# Side-chain swaps in a nanobody against a bacterial VOC domain-containing protein

The target is a bacterial VOC domain-containing protein.

Target sequence: MPRRVALVSLLVADYDEAIAFYVGKLGFSLVEDTDMGHGKRWVVVSPGGDGTQFLLARAVGEQAEAIGRQGGGRVWLFLHTDDFAGDHARMSQAGVRFLEEPRHEAYGTVVVFEDLSGNRWDLMQPKA

Starting nanobody, numbered sequentially along its chain: QVQLQESGGGSVQPGGSLTLSCAASGYKDGYYSSGWFRQAPGKENEGVAAILYLASITTYADSVKGRFTISRDNAKDTVYLRMNSLKPEDTAIYYCASRVRIRGGRFSADYWGQGTQVTVSS

All structures and binding effects here are computational predictions that experiments have yet to confirm.

## Design 1: S33V, L52I, R103Y

In the starting binder, the first parent, Ser33 of CDR1 lies against target Glu32, and Leu52 of CDR2 contacts target Glu32, Thr34 and Trp42. Binder Arg103, in CDR3, forms salt bridges with target Asp33 and Asp35, close to the like-charged Arg41.

The combination is predicted to be strongly deleterious, and the parent is kept. The variant cannot be placed reliably on the target. Losing the salt bridges is a plausible cause, though the swaps are not tested separately.

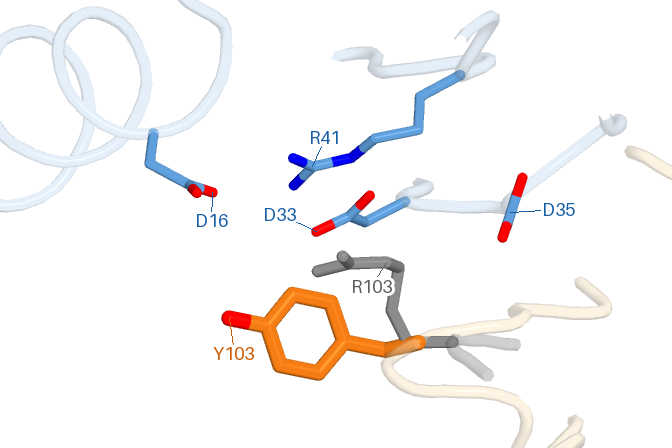
R103Y beside target Asp33, Asp35 and Arg41, with the old side chain in gray, the new one in orange and target residues in blue. Only one of the repeated predictions is pictured each time, with dashes for its possible hydrogen bonds; the text counts only contacts that most of the models share.

## Design 2: Y32F, A55L, G105Y

Binder Tyr32 rests against target Val31, Ala55 against target Trp42, and Gly105 just grazes target Asp35.

These swaps are predicted to be deleterious and are dropped. The binding geometry becomes uncertain, so the missing hydroxyl at position 32 cannot be distinguished from possible crowding at 55 or 105.

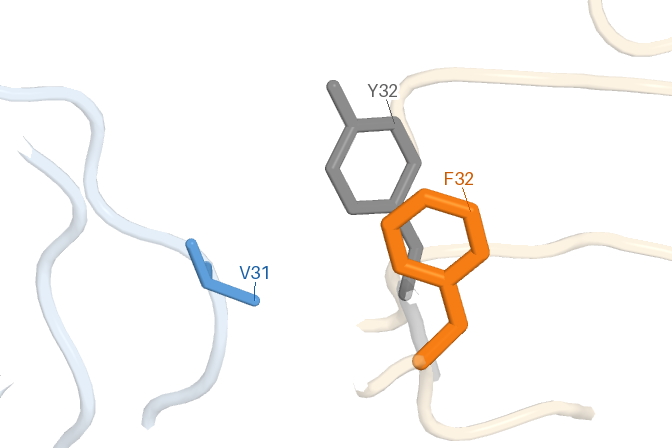
Y32F and target Val31.

## Design 3: R99Q

Arg99, in the binder's CDR3, makes only glancing contact with target Ser29, Leu30 and Val31.

Glutamine here is predicted to be deleterious, so arginine stays. No dependable complex emerges, and such light contacts do not explain the loss. Arginine may support the loop's shape or complement the generally acidic surface nearby.

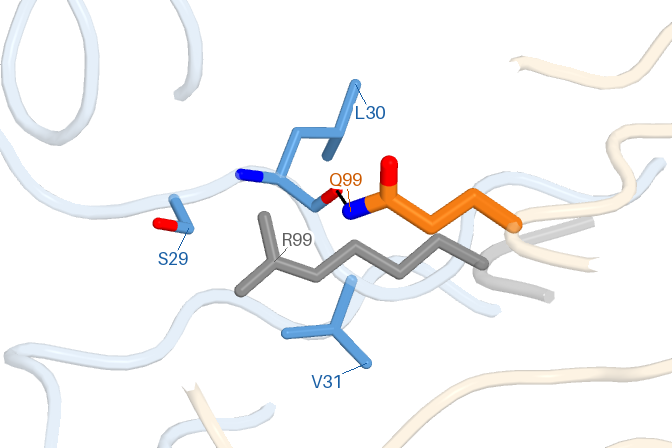
R99Q near target Ser29, Leu30 and Val31.

## Design 4: L52R

This swap puts a long, charged side chain where binder Leu52 meets target Glu32, Thr34 and Trp42.

The predicted effect is deleterious, and the parent stands. Although Glu32 offers an opposite charge, the variant has no well-defined placement. The likely cost is burying a charge against the threonine and tryptophan.

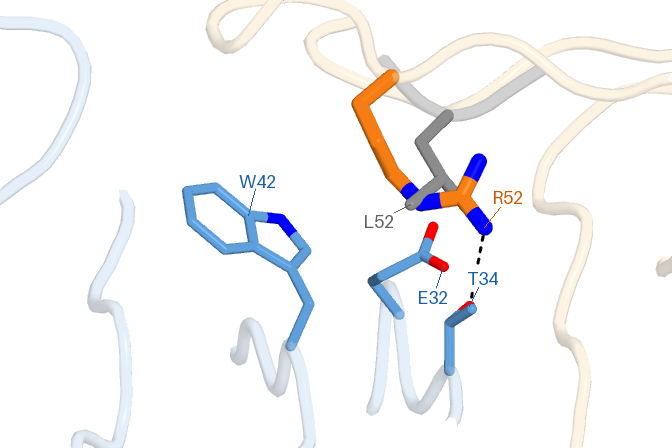
L52R with target Glu32, Thr34 and Trp42.

## Design 5: D29Q, Y31W, L52K

Binder Asp29 contacts target Gly48 and uses its backbone to hydrogen-bond with target Gly49 and Gln53. Binder Tyr31 brushes target Arg4, Val31 and Gln53, while Leu52 occupies the patch around target Trp42.

Together the swaps are predicted to be strongly deleterious, and none is retained. The docking is unresolved. Lysine may share arginine's difficulty at position 52, but the CDR1 changes could also contribute.

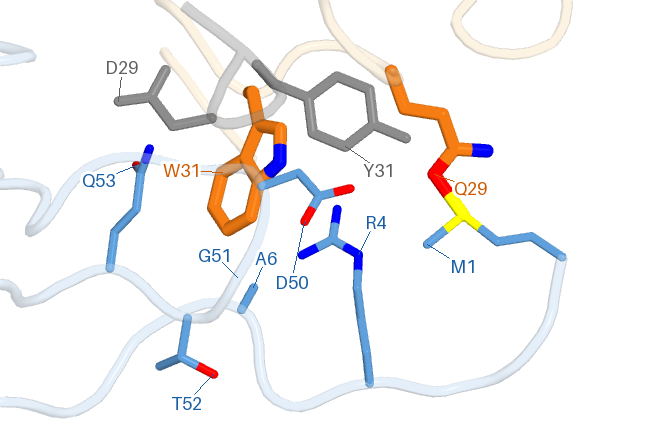
Y31W and D29Q near target Arg4, Ala6, Asp50 and Gln53.

## Design 6: Y31W, R103Q, G105D

Binder Tyr31 and Gly105 are peripheral, lightly touching target Arg4, Val31 and Gln53, and target Asp35, respectively. Binder Arg103 pairs with target Asp33 and Asp35.

A strongly deleterious effect is predicted, leaving the parent in place. There is no trustworthy structure to inspect. Removing a positive charge while adding a negative one beside the target's aspartates probably works against binding.

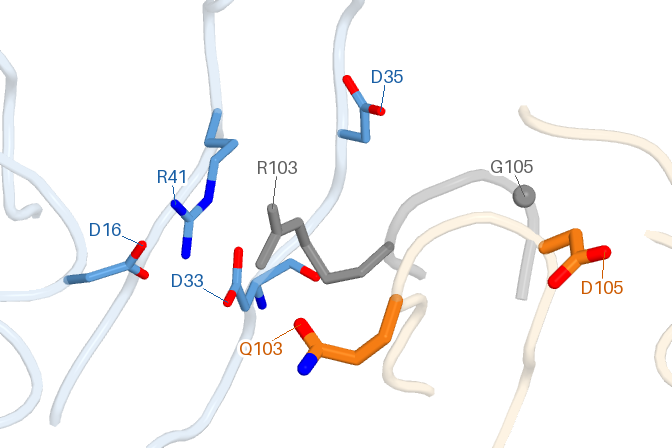
R103Q and G105D with target Asp33, Asp35 and Arg41.

## Design 7: Y53A

Tyr53, in the binder's CDR2, hydrogen-bonds to target Glu32 through its backbone.

Trimming it to alanine is predicted to be neutral, and the swap is not adopted. Ala53 makes the same hydrogen bond. Because that bond needs no side chain, the ring appears dispensable.

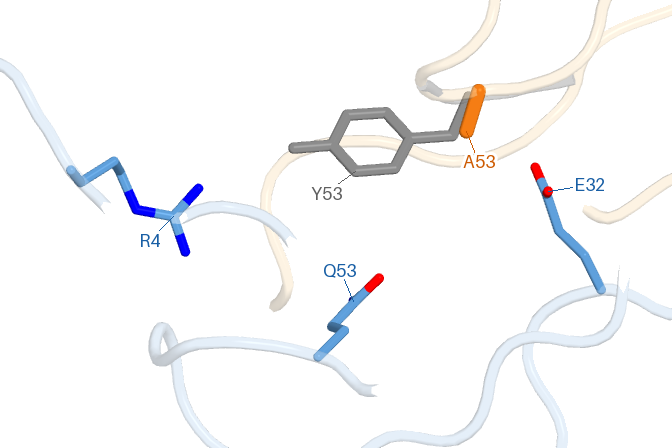
Y53A near target Arg4, Glu32 and Gln53.

## Design 8: D29R, I102R, R103D

Binder Asp29 makes backbone hydrogen bonds to target Gly49 and Gln53. Binder Ile102 pairs its backbone with those of target Asp33 and Asp35 and lies against Thr34, while binder Arg103 bridges the same aspartates.

This set is predicted to be strongly deleterious and is discarded. Its orientation on the target is uncertain. Asp103 would face acidic residues, and arginine at 102 evidently does not rescue the combination, perhaps because neighboring side chains in an extended strand point opposite ways.

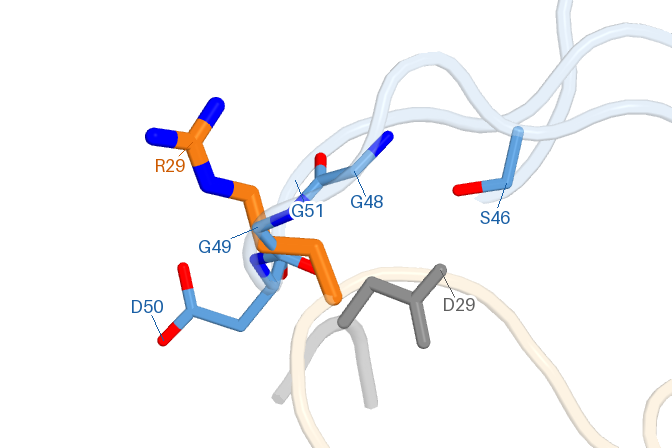
D29R near target Gly48, Gly49 and Asp50, with the variant overlaid on the parent's pose.

## Design 9: L52K

Lysine alone now replaces binder Leu52, the residue touching target Glu32, Thr34 and Trp42.

The swap is predicted to be strongly deleterious, so leucine remains. No reliable binding mode is found. Together with L52R, this suggests that the site disfavors a flexible, positively charged side chain. The swap could by itself account for design 5.

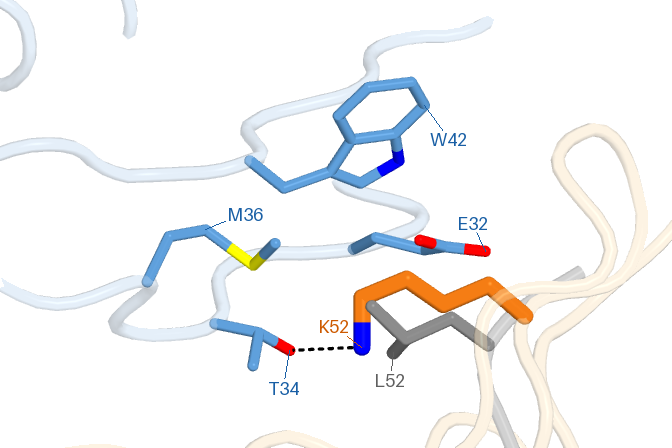
L52K with target Glu32, Thr34, Met36 and Trp42.

## Design 10: L52P, S56D, F107W

Of these binder residues, only Leu52 consistently touches the target, at Glu32, Thr34 and Trp42. Ser56 is in CDR2 and Phe107 in CDR3.

The prediction is strongly deleterious, and the parent is unchanged. The modelled complex is too uncertain to interpret. Proline may distort the backbone at the start of CDR2, though the other swaps could disturb their loops indirectly.

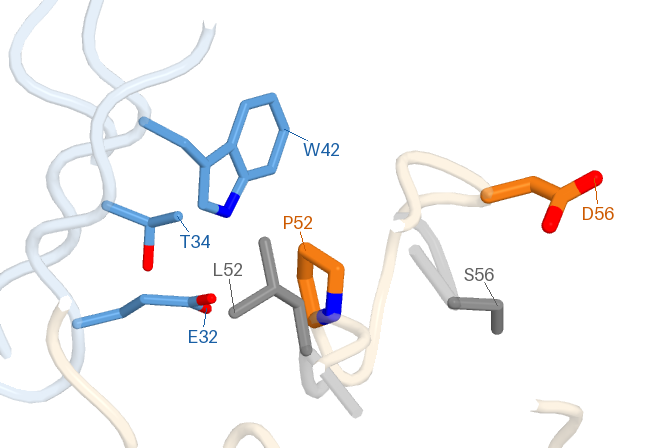
L52P and S56D with target Glu32, Thr34 and Trp42.

## Design 11: G30Y, R99S, D110Y

All these binder residues make marginal contacts: Gly30 with target Gly49 and Asp50, Arg99 with target Ser29, Leu30 and Val31, and Asp110 with target Leu30.

Replacing them is predicted to be strongly deleterious, and the design is set aside. It has no settled placement, and the old contacts offer little explanation. As in design 3, losing Arg99 may contribute.

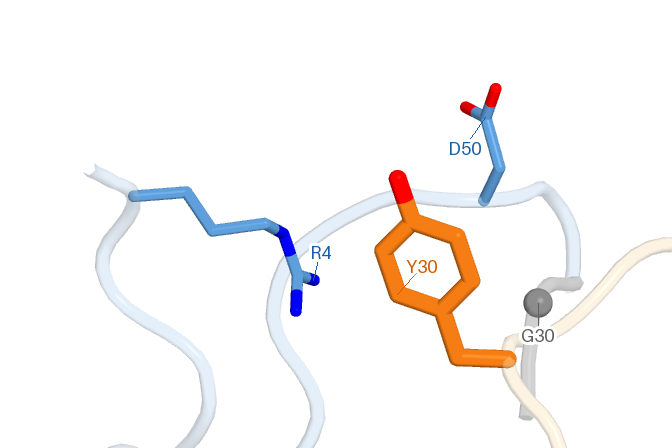
G30Y near target Arg4 and Asp50.

## Design 12: R103N

A short, neutral amide replaces binder Arg103, the salt-bridge partner of target Asp33 and Asp35.

Even alone, this swap is predicted to be strongly deleterious, and it is rejected. The binder no longer docks convincingly. Asparagine probably lacks both the reach and the charge to engage the aspartates.

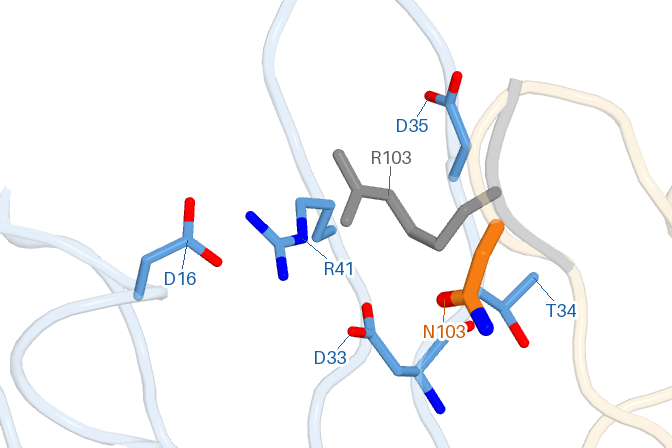
R103N with target Asp33, Thr34, Asp35 and Arg41.

## Design 13: R103K

Lysine keeps the positive charge that binder Arg103 presents to target Asp33 and Asp35.

It too is predicted to be strongly deleterious, so the parent keeps arginine. With the complex again poorly defined, charge alone appears insufficient. Arginine's broad, flat guanidinium group can donate hydrogen bonds to both carboxylates, an arrangement that lysine's single amine may struggle to match.

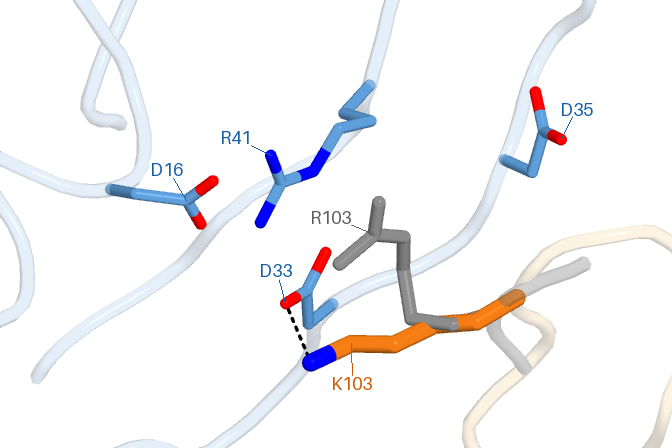
R103K with target Asp33, Asp35 and Arg41.

## Design 14: G30F, L52I, R103V

Binder Gly30 skims target Gly49 and Asp50, Leu52 lies against target Glu32, Thr34 and Trp42, and Arg103 pairs with the target's Asp33 and Asp35.

The trio is predicted to be strongly deleterious and is not carried forward. No credible arrangement emerges. Given the single swaps at 103, losing arginine is probably sufficient, which leaves the effects of G30F and L52I unknown.

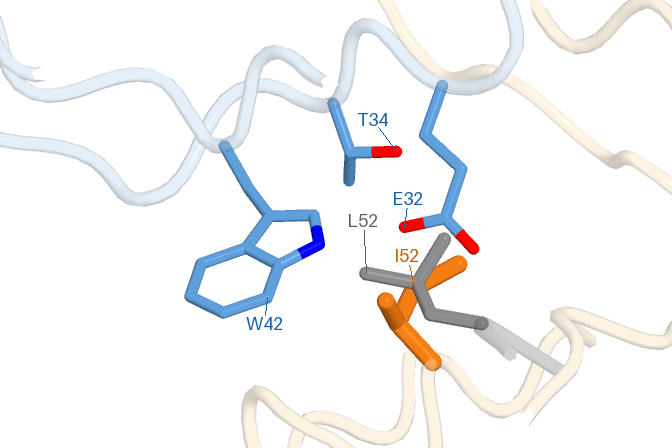
L52I with target Glu32, Thr34 and Trp42.

## Design 15: G30N, S33G, L54F

Binder Gly30 sits at the edge of target Gly49 and Asp50, and Ser33 contacts target Glu32. Leu54, in the binder's CDR2, nestles against target Ala6 and Leu7.

These changes are predicted to be strongly deleterious, and the parent again stands. The variant's position is uncertain. Phenylalanine may be too bulky for the Ala6 and Leu7 patch, or glycine may loosen CDR1 and give up the Glu32 contact.

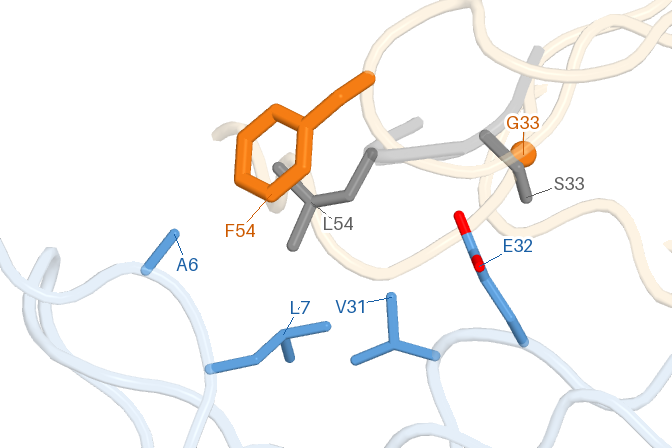
L54F and S33G near target Ala6, Leu7, Val31 and Glu32, with the variant overlaid on the parent's pose.

## Design 16: I57F

Ile57, in the binder's CDR2, rests against target Met36.

Phenylalanine is predicted to be beneficial, and this design becomes the parent. Phe57 keeps the Met36 contact, and its flat ring probably suits methionine's flexible, sulfur-containing side chain. Other binder contacts shift too: Leu52 reaches target Met36, and Leu54 reaches target Trp42. Binder Ser33 trades packing against target Glu32 for a hydrogen bond, while Arg101 loses its contact with that glutamate. The gain may partly reflect a better-seated CDR2.

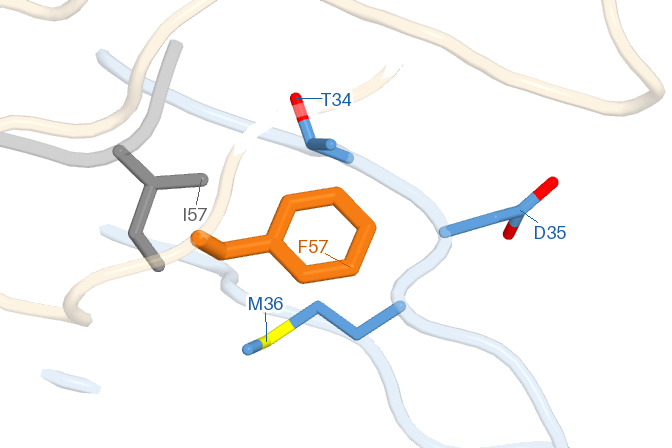
I57F with target Thr34, Asp35 and Met36.

## Design 17: L52Y, Y53I, R101K

In the new parent, binder Leu52 contacts target Thr34, Met36 and Trp42, and Tyr53 has no persistent contact. Binder Arg101, in CDR3, touches target Leu30 and Asp33 and hydrogen-bonds to the Leu30 backbone.

The combination is predicted to be beneficial, and all its swaps pass into the next parent. Tyr52 lies against target Glu32, Thr34 and Trp42 and hydrogen-bonds to Thr34. Lys101 contacts target Leu30 and Glu32 and hydrogen-bonds to the Val31 backbone, while Ile53 stays clear of the target. Binder Tyr32 loses its contact with target Val31, and Arg99 loses a hydrogen bond to the target's Leu30 backbone.

Tyrosine may suit position 52 because it offers a broad packing surface and a polar tip without a charge. Its contribution cannot be separated from those of the other swaps.

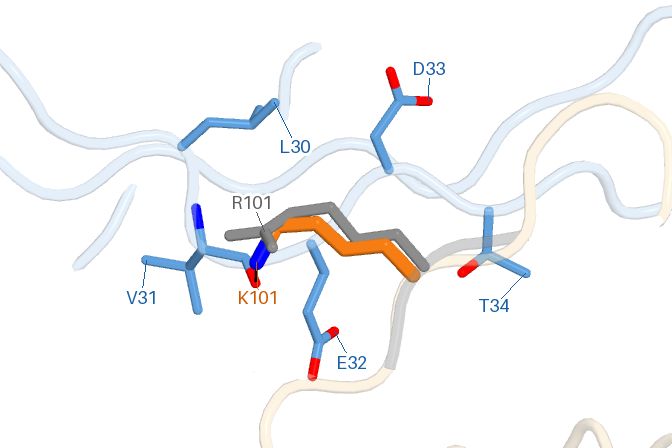
R101K along target Leu30, Val31, Glu32, Asp33 and Thr34.

## Design 18: D29A, G30D, S34T

These swaps all fall in CDR1. In the current parent, binder Asp29 only grazes target Arg4, and Gly30 and Ser34 have no lasting target contact.

The set is predicted to be strongly beneficial and is carried forward. Ala29 sits against target Asp50 and Gln53 and hydrogen-bonds to both through its backbone. Binder Tyr27 gains contact with target Gly49 and Asp50, and Lys28 exchanges packing against Asp50 for a backbone hydrogen bond.

Replacing an acid with a small, neutral residue may let CDR1 approach Asp50 without repulsion. Asp30 and Thr34 make no steady target contact but could help shape the binder's loop, so no single swap can be credited.

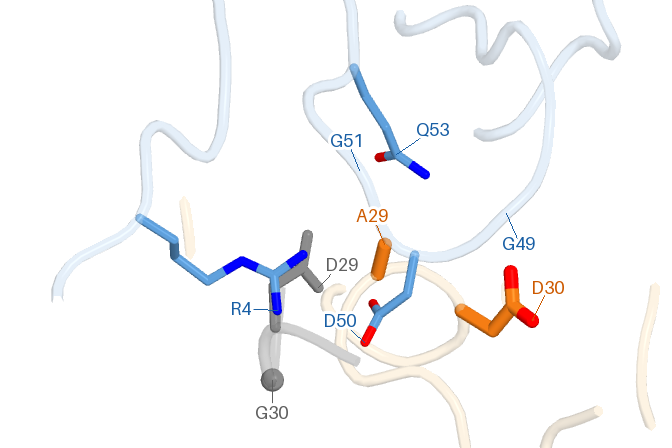
D29A and G30D near target Arg4, Gly49, Asp50 and Gln53, with the previous binder overlaid on the new pose.

## The resulting binder

Design 18 is the best overall, carrying D29A, G30D, S34T, L52Y, Y53I, I57F and R101K. It is predicted to bind far better than the starting nanobody, and its interface is modelled with confidence.

Final sequence: QVQLQESGGGSVQPGGSLTLSCAASGYKADYYSTGWFRQAPGKENEGVAAIYILASFTTYADSVKGRFTISRDNAKDTVYLRMNSLKPEDTAIYYCASRVKIRGGRFSADYWGQGTQVTVSS

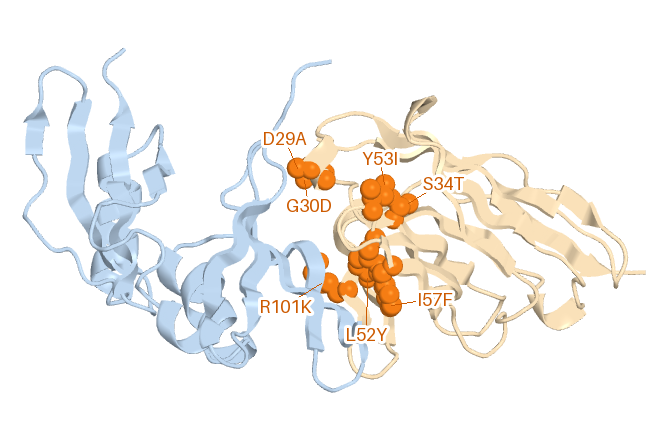
The final complex, with the target in pale blue, the binder in pale orange and side chains that differ from the start as orange spheres.

## What the predictions favor for this target

The predictions favor a CDR3 that runs along the target strand from Ser29 to Asp35. Binder Ile102 and Gly104 supply backbone hydrogen bonds, and position 103 calls for arginine to bridge target Asp33 and Asp35. Even lysine is disfavored there, although at 101 it fits and bonds to the target's Leu30 and Val31 backbone. Binder Arg99, which ends up hydrogen-bonded to target Ser29, is also worth keeping.

In CDR2, uncharged packing residues are favored. Phenylalanine at 57, against target Met36, is the only gain isolated to one swap. Binder Leu54 and Ala55 cover the patch formed by target Ala6, Leu7 and Trp42. Position 52 accommodates leucine or tyrosine, the latter bonding to target Thr34, while position 53 appears tolerant.

In CDR1, the favored arrangement has a small, neutral residue at 29, with the binder's backbone bonding to target Asp50 and Gln53 and Tyr27 resting alongside. Binder Tyr32 and Ser33 add hydrogen bonds to target Arg4 and Glu32, respectively. The preferences at 29, 30, 34 and 101, and for tyrosine at 52, rest on combined swaps and are less certain.

The clearest changes to avoid, on these predictions, are replacing binder Arg103, putting a positive charge at 52 and giving up Arg99.